The target is the bacterial ribonuclease VapC.

Target sequence: MIHLDTSVLVDALTGPRRSARALRRAIEQGERILLSTLVVYEWLRGPRSDEELAAQEALFPRESAVAFGREEAALAATLYRAVRRPRGREIDLAVAACAITHGAQFWTLNSEDFRDVPELALFAPGGA

Starting nanobody sequence: EVQLVESGGGLVQAGGSLRLSCVASGIDLSDFLLAWYRQPPGNERDWVATIYRERTKYADSVKGRFTVSRDNAKNTLYLQMNSLEPEDTATYYCWDDDFDIWGQGTLVTVSS

Backbone model:
């Protein structure tokens, strides 16, 4: 199970679509792809075309997104207190909490920003 | 080599119907995103429809009139176009995300 960060979703479905092949490969290898409602929020508020929204809805319908609920809120607060520089990372830590509570690996283009998050397993694309 | 070949275009009167086909050769059609685009004469290419497995999405201008589908046994992507309007006049292209390839296009002309 892999939870996508917004950075990967955007990089897969917009512009030059540089992450598209890696995302496709993960899906074809049987990986379940998870989006939290926080990632859906960040995606929808951005400058998306109708084509990009259609691709996202075809691959990852909003109705299948996982909620940021009270367990995630409690864990996100714990993570906020545990990291050295939490200010400005509130959404990132909340998304990380969603990945942790679902036992998912976290896929992000900004892996350095998450290395200090306890209990977070990072996904490394390009494996076998 | 991988190719996509569109067919089924032609001249049709407004209100009419056409069915476009896109046949893949050299590979199976992707089990990922497939799409139809169209390019009206003298204009940019516009998105028409997207399919992933059983989920389909349409541009607002064609919703309810066009249906995208696939037949894996025939390695073919279809676009059923109903209630055609003159503004649907364009060259229609299929696209396969896996290989980022386009077909040569098939011309649809809708007369009033």
């Amino acid at each position: 199970m892999i939870h996508l960060d917004t950075s990967v979703l955007v990089d897969a479905l917009t512009g030059p679509r540089r992450s598209a092949r890696a995302l496709r490969r993960a899906i074809e290898q049987g990986e379940r792809i998870l989006l939290s409602t926080l990632v859906v929020y960040e995606w929808l508020r951005g400058p998306r075309s109708d084509e990009e929204l259609a691709a996202q809805e075809a691959l990852f319908p909003r109705e299948s997104a996982v909620a940021f609920g009270r367990e995630e809120a409690a864990l996100a607060a714990t993570l906020y207190r545990a990291v050295r520089r939490p200010r400005g990372r509130e959404i990132d830590l909340a998304v990380a909490a969603c990945a942790i509570t679902h036992g998912a690996q976290f896929w992000t283009l900004n892996s350095e920003d998450f290395r200090d998050v306890p209990e977070l397993a990072l996904f490394a694309p390009g494996g076998a | 080599e991988v190719q996509l070949v569109e067919s089924g275009g032609g001249l049709v009167q407004a209100g009419g119907s056409l069915r476009l086909s896109c046949v893949a050769s050299g590979i199976d059609l992707s089990d990922f995103l497939l799409a139809w685009y169209r390019q009206p004469p003298g204009n940019e290419r516009d998105w028409v429809a997207t399919i992933y497995r059983e989920r389909t999405k349409y541009a607002d201008s064609v919703k309810g009139r066009f249906t995208v589908s696939r037949d894996n046994a025939k390695n073919t992507l279809y676009l059923q176009m109903n209630s055609l309007e003159p503004e649907d006049t364009a060259t229609y292209y299929c696209w396969d995300d896996d290989f980022d390839i386009w077909g040569q296009g098939t011309l649809v002309t809708v007369s009033s």

All structures and binding changes described here are computed predictions, not laboratory measurements.

## Mutant 1: R55Y+K57Y

In this binder, R55Y+K57Y is predicted to reduce binding sharply. In the starting CDR2, R55 hydrogen-bonds to the backbone of target A58 and L59 and rests against A58 and P61, while K57 lies along target A54 and E57. The mutant cannot be placed reliably. The rigid rings may fit poorly where flexible chains sat, but neither can be blamed individually.

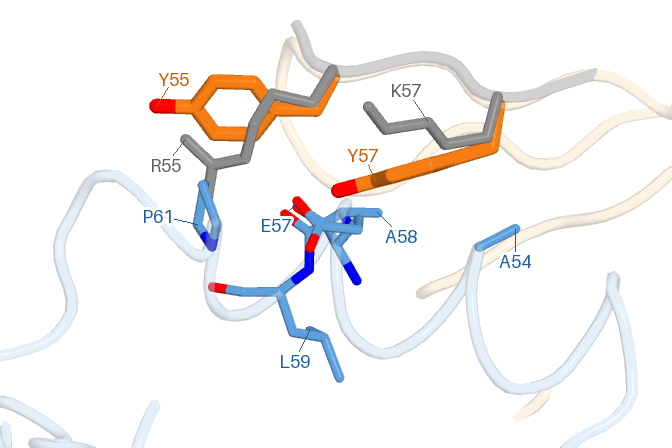
R55Y+K57Y laid onto the starting pose, with old side chains in gray, new ones in orange, and target A54, E57, A58, L59 and P61 in blue. Only one of the repeated predictions is pictured each time, with dashes for its possible hydrogen bonds; the discussion ignores those that don't recur across predictions.

## Mutant 2: R55F+D98Q

Computed for R55F+D98Q: much weaker binding to the target. Phenylalanine cannot donate arginine's hydrogen bonds, and glutamine lacks the charge behind the salt bridge from CDR3's D98 to target R24. Either loss could matter, though no dependable pose emerges.

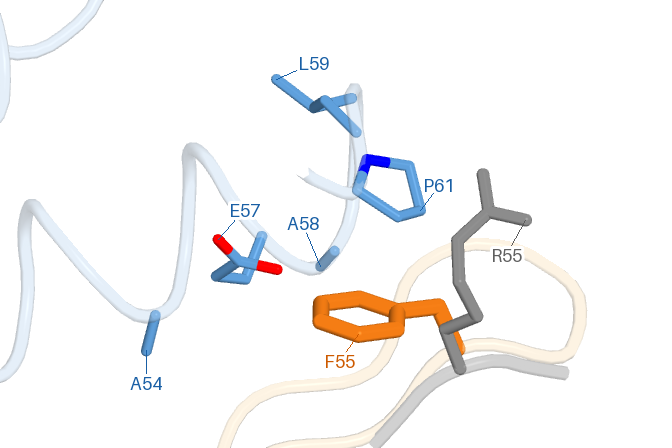
R55F overlaid on the starting pose, near target A58, L59 and P61.

## Mutant 3: K57A

The K57A variant's predicted engagement with the target fades. Alanine still touches target A54 but no longer reaches E57. A methyl group probably covers too little of this helix.

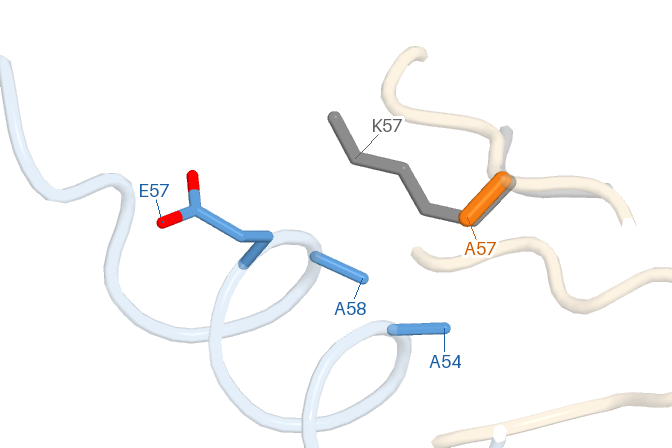
K57A beside target A54, E57 and A58.

## Mutant 4: L33Y+F99Y

In this binder, L33Y+F99Y is expected to reduce binding greatly. CDR1's L33 sits against target A55 and L59, whereas binder F99 makes no consistent contact. The mutant's placement is uncertain. Tyrosine may crowd the nonpolar patch that leucine covers, though an effect of F99Y cannot be excluded.

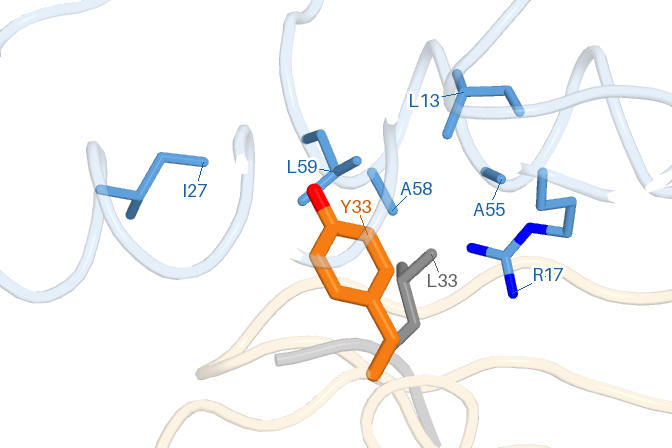
L33Y overlaid on the starting pose, near target A55, A58 and L59.

## Mutant 5: Y52V+D97Q

Computed for Y52V+D97Q: far weaker binding. Binder Y52 originally covers target A58 and L59, and binder D97 forms a salt bridge with R17 in a target loop. Shrinking one side chain and neutralizing the other could weaken both sites, but the modelled complex is too uncertain to tell.

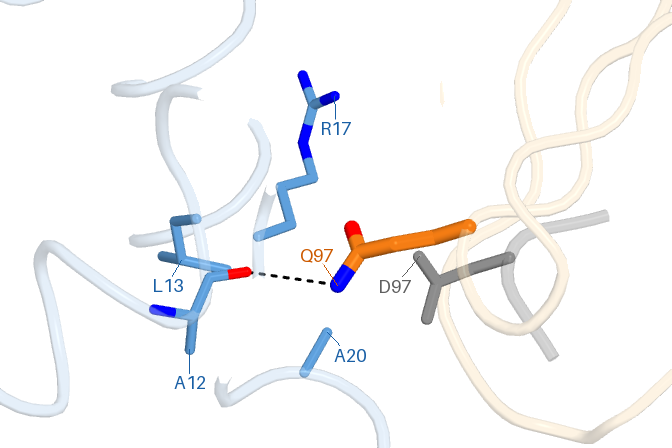
D97Q with target A12, L13, R17 and A20.

## Mutant 6: Y52N+F99S

The Y52N+F99S variant's modelled engagement fades steeply, leaving no trustworthy pose. Small, polar asparagine is plausibly a poor substitute for a ring against target A58 and L59. Serine at binder position 99 might separately unsettle CDR3.

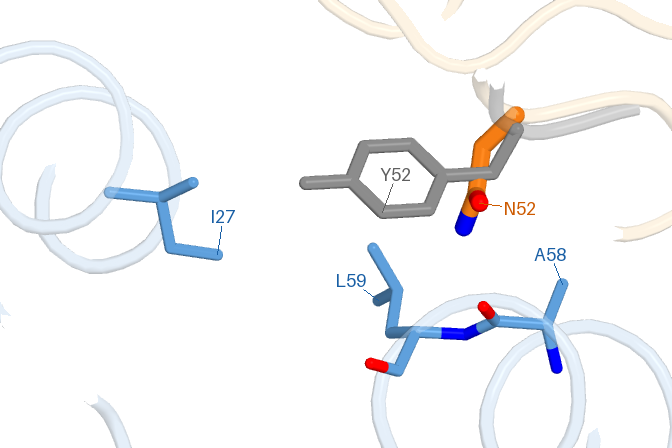
Y52N overlaid on the starting pose, near target I27, A58 and L59.

## Mutant 7: R55N

In this binder, R55N reduces predicted binding. Asparagine keeps the backbone hydrogen bond and packing with target A58, but loses the bond to L59 and the contact with P61. Arginine's reach appears to matter along with its ability to donate hydrogen bonds.

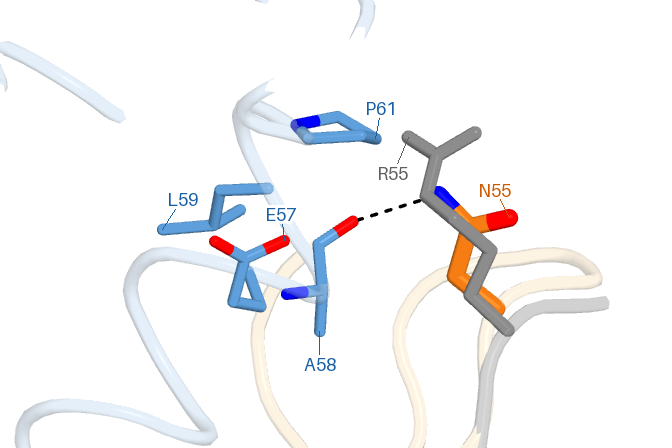
R55N beside target E57, A58, L59 and P61.

## Mutant 8: F32Y+L33F

Computed for F32Y+L33F: much weaker binding to the target. Binder F32 initially nestles against target R24, I27 and L59, with its neighbor L33 on target A55 and L59. Both mutations add bulk, so crowding is possible, but there is no reliable structure to confirm it.

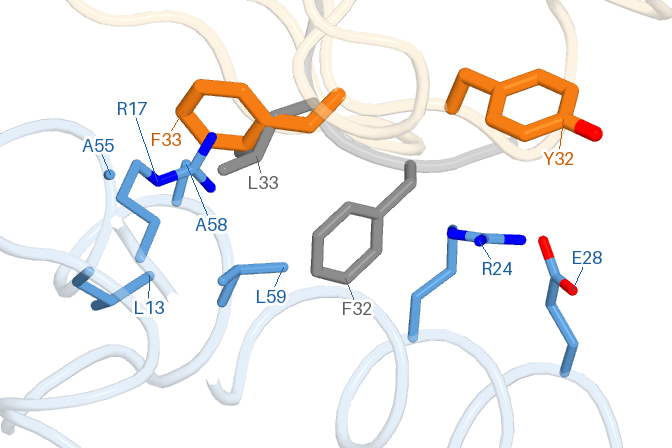
F32Y+L33F overlaid on the starting pose, near target R24, E28, A55 and L59.

## Mutant 9: Y52K+R55H

The Y52K+R55H variant's engagement is predicted to fall sharply. Lysine brings a charge to the position facing nonpolar target A58 and L59, and histidine may be too short to reproduce arginine's backbone bonds. These are chemical inferences, since the mutant finds no convincing placement.

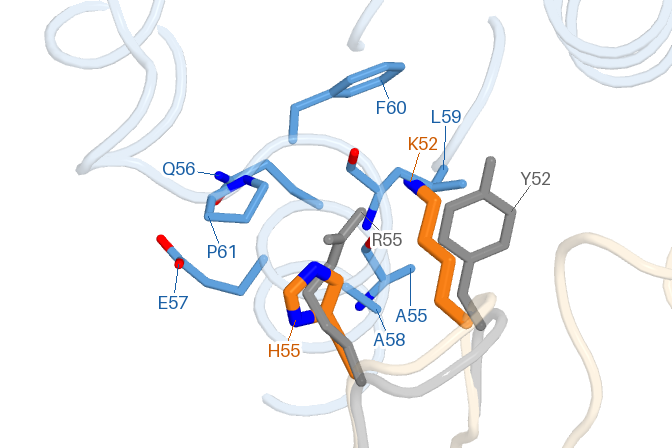
Y52K+R55H overlaid on the starting pose, along target residues A55 to P61.

## Mutant 10: R55F+D97S

In this binder, R55F+D97S greatly reduces modelled binding. It removes the groups that bond to the backbone of target A58 and L59 and pair with target R17. The new contacts are unresolved, as is each mutation's share of the loss. The starting nanobody remains the best design so far.

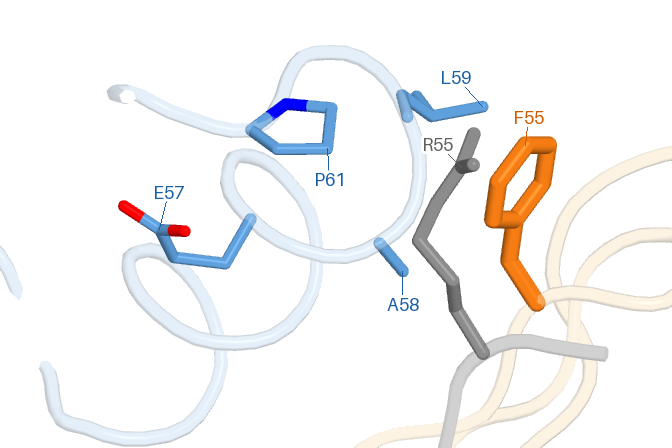
R55F with target E57, A58, L59 and P61.

## Mutant 11: K57V+D98E

Computed for K57V+D98E: tighter binding to the target. Valine keeps lysine's contacts with target A54 and E57 and adds A58. Taken with K57A, this suggests that position 57 needs enough nonpolar surface more than a positive charge. A potentially repulsive approach between binder D60 and target D50 also disappears.

Binder E98 still leans on target R24 and stays near the like-charged E28, but lacks the salt bridge in this model. Neither mutation is tested alone, and both carry forward in the best design so far.

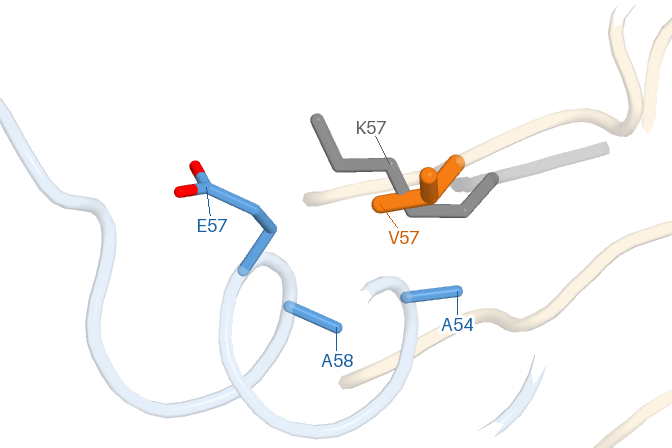
K57V beside target A54, E57 and A58.

## Mutant 12: Y52R

The Y52R variant's predicted engagement fades greatly against the best design so far. Arginine still touches target A58 and L59, but binder R55 loses its hydrogen bonds to their backbone. The tyrosine may help position R55, or the added positive charge may push it away. A mutation can keep its own contacts while disrupting a neighbor's.

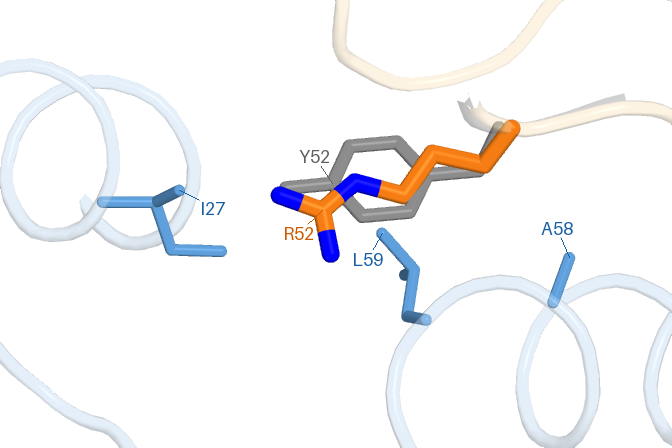
Y52R with target I27, A58 and L59.

## Mutant 13: F32L+D97N

In this binder, F32L+D97N boosts predicted binding. Position 97 trades its salt bridge with target R17 for a hydrogen bond and packing, and also bonds to the backbone of target A12. Unlike charged aspartate, asparagine can both donate and accept hydrogen bonds, which may suit this site.

Binder F32, which by now contacts target L23, R24 and L59, gives way to a leucine that only grazes R24. Among other shifts, binder T50 meets target A54, and binder D31 replaces E98 as the acidic residue near target E28. The credit cannot be divided, and both mutations are kept.

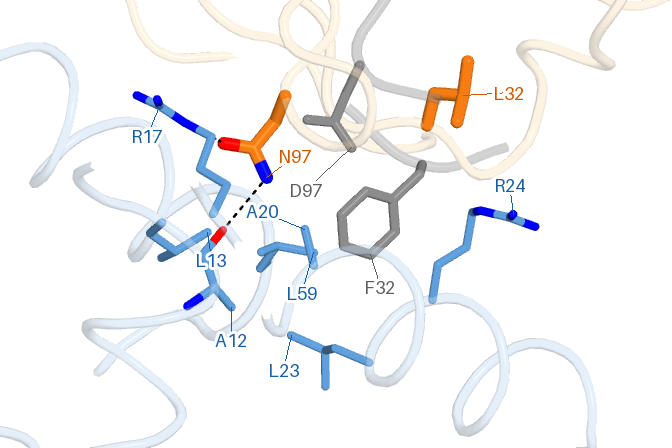
F32L+D97N with target A12, R17, L23, R24 and L59.

## Mutant 14: D31F

Computed for D31F: tighter binding to the target. Binder D31 presses a negative charge against target E28, whereas phenylalanine spreads across R24, I27 and E28. The gain probably comes from relieving repulsion and covering the nonpolar parts of those side chains. D31F joins the best design so far.

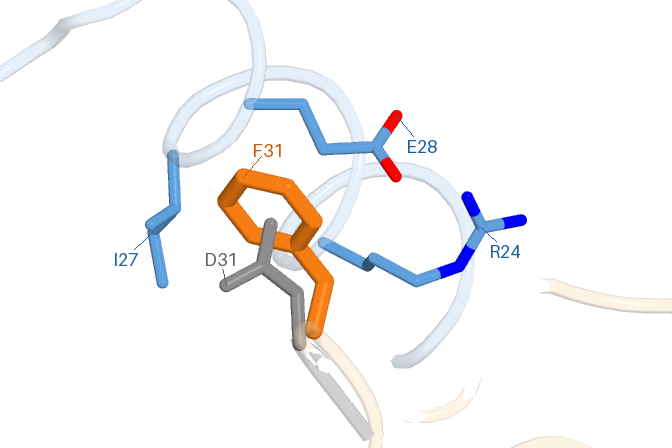
D31F beside target R24, I27 and E28.

## Mutant 15: I27A+E98V

The I27A+E98V variant's engagement is expected to remain about steady. In the best design so far, E98 now forms salt bridges with target R21 and R24. Valine gives these up but retains packing against target A20, R21 and R24. The binder's own I27 only brushes target R24, and alanine there makes no lasting contact.

Elsewhere, binder N97 loses its hydrogen bonds and F31 leaves target R24. In return, binder D96 forms a salt bridge with that arginine, and binder Y37 and W95 touch target E51. These shifts may offset one another, and the mutations are not kept.

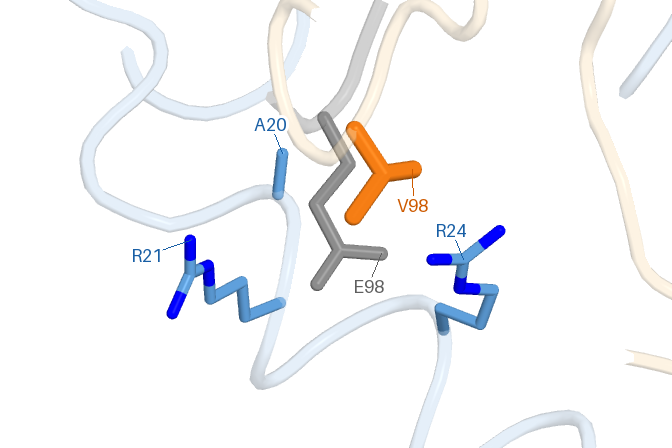
E98V with target A20, R21 and R24.

## Mutant 16: T50S

In this binder, T50S is predicted to reduce binding. Threonine sits against target A54, which serine hardly reaches. The missing methyl group probably supplies that packing, and T50 stays.

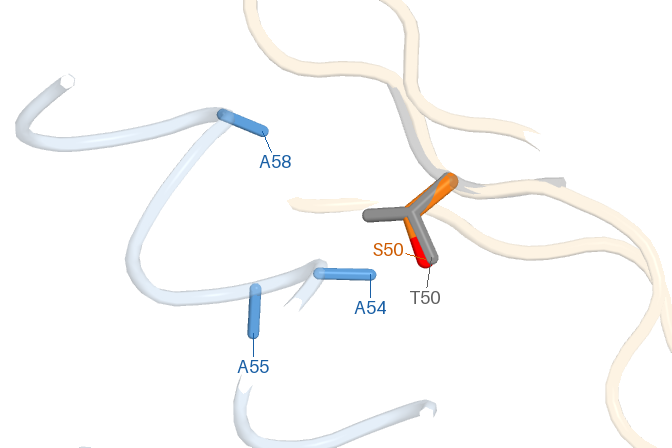
T50S beside target A54, A55 and A58.

## The resulting design

The best design overall carries D31F+F32L+K57V+D97N+D98E. It is predicted to bind far better than the starting nanobody, with a confidently modelled interface.

Final sequence: EVQLVESGGGLVQAGGSLRLSCVASGIDLSFLLLAWYRQPPGNERDWVATIYRERTVYADSVKGRFTVSRDNAKNTLYLQMNSLEPEDTATYYCWDNEFDIWGQGTLVTVSS

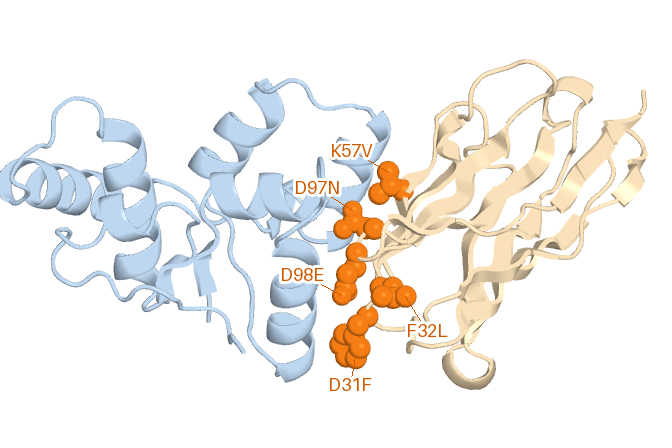
The final complex, with the target in pale blue, the binder in pale orange and the mutated side chains as orange spheres.

## What VapC wants from a binder

Along the target helix bearing A54, A55, A58 and L59, the predictions favor close nonpolar packing: leucine at binder position 33, threonine at 50, tyrosine at 52 and valine at 57. Binder R55 adds a long hydrogen-bond donor for the backbone of target A58 and L59. Framework W47, never varied, rests on target D50, E51 and A54.

Around target R24, I27 and E28, the predictions favor an aromatic ring over an acid at binder position 31. In CDR3, W95 lies against target R17, and the neutral amide of N97 bonds to target R17 and A12. Binder E98 pairs with target R21 and R24, though its charge may be dispensable. The support for binder L32, V57, N97 and E98 comes from paired mutations.

The predictions argue against replacing binder R55, putting a positive charge at 52, or trimming 50 to serine or 57 to alanine. Aromatic rings at 33 also look risky, although they appear only alongside other mutations.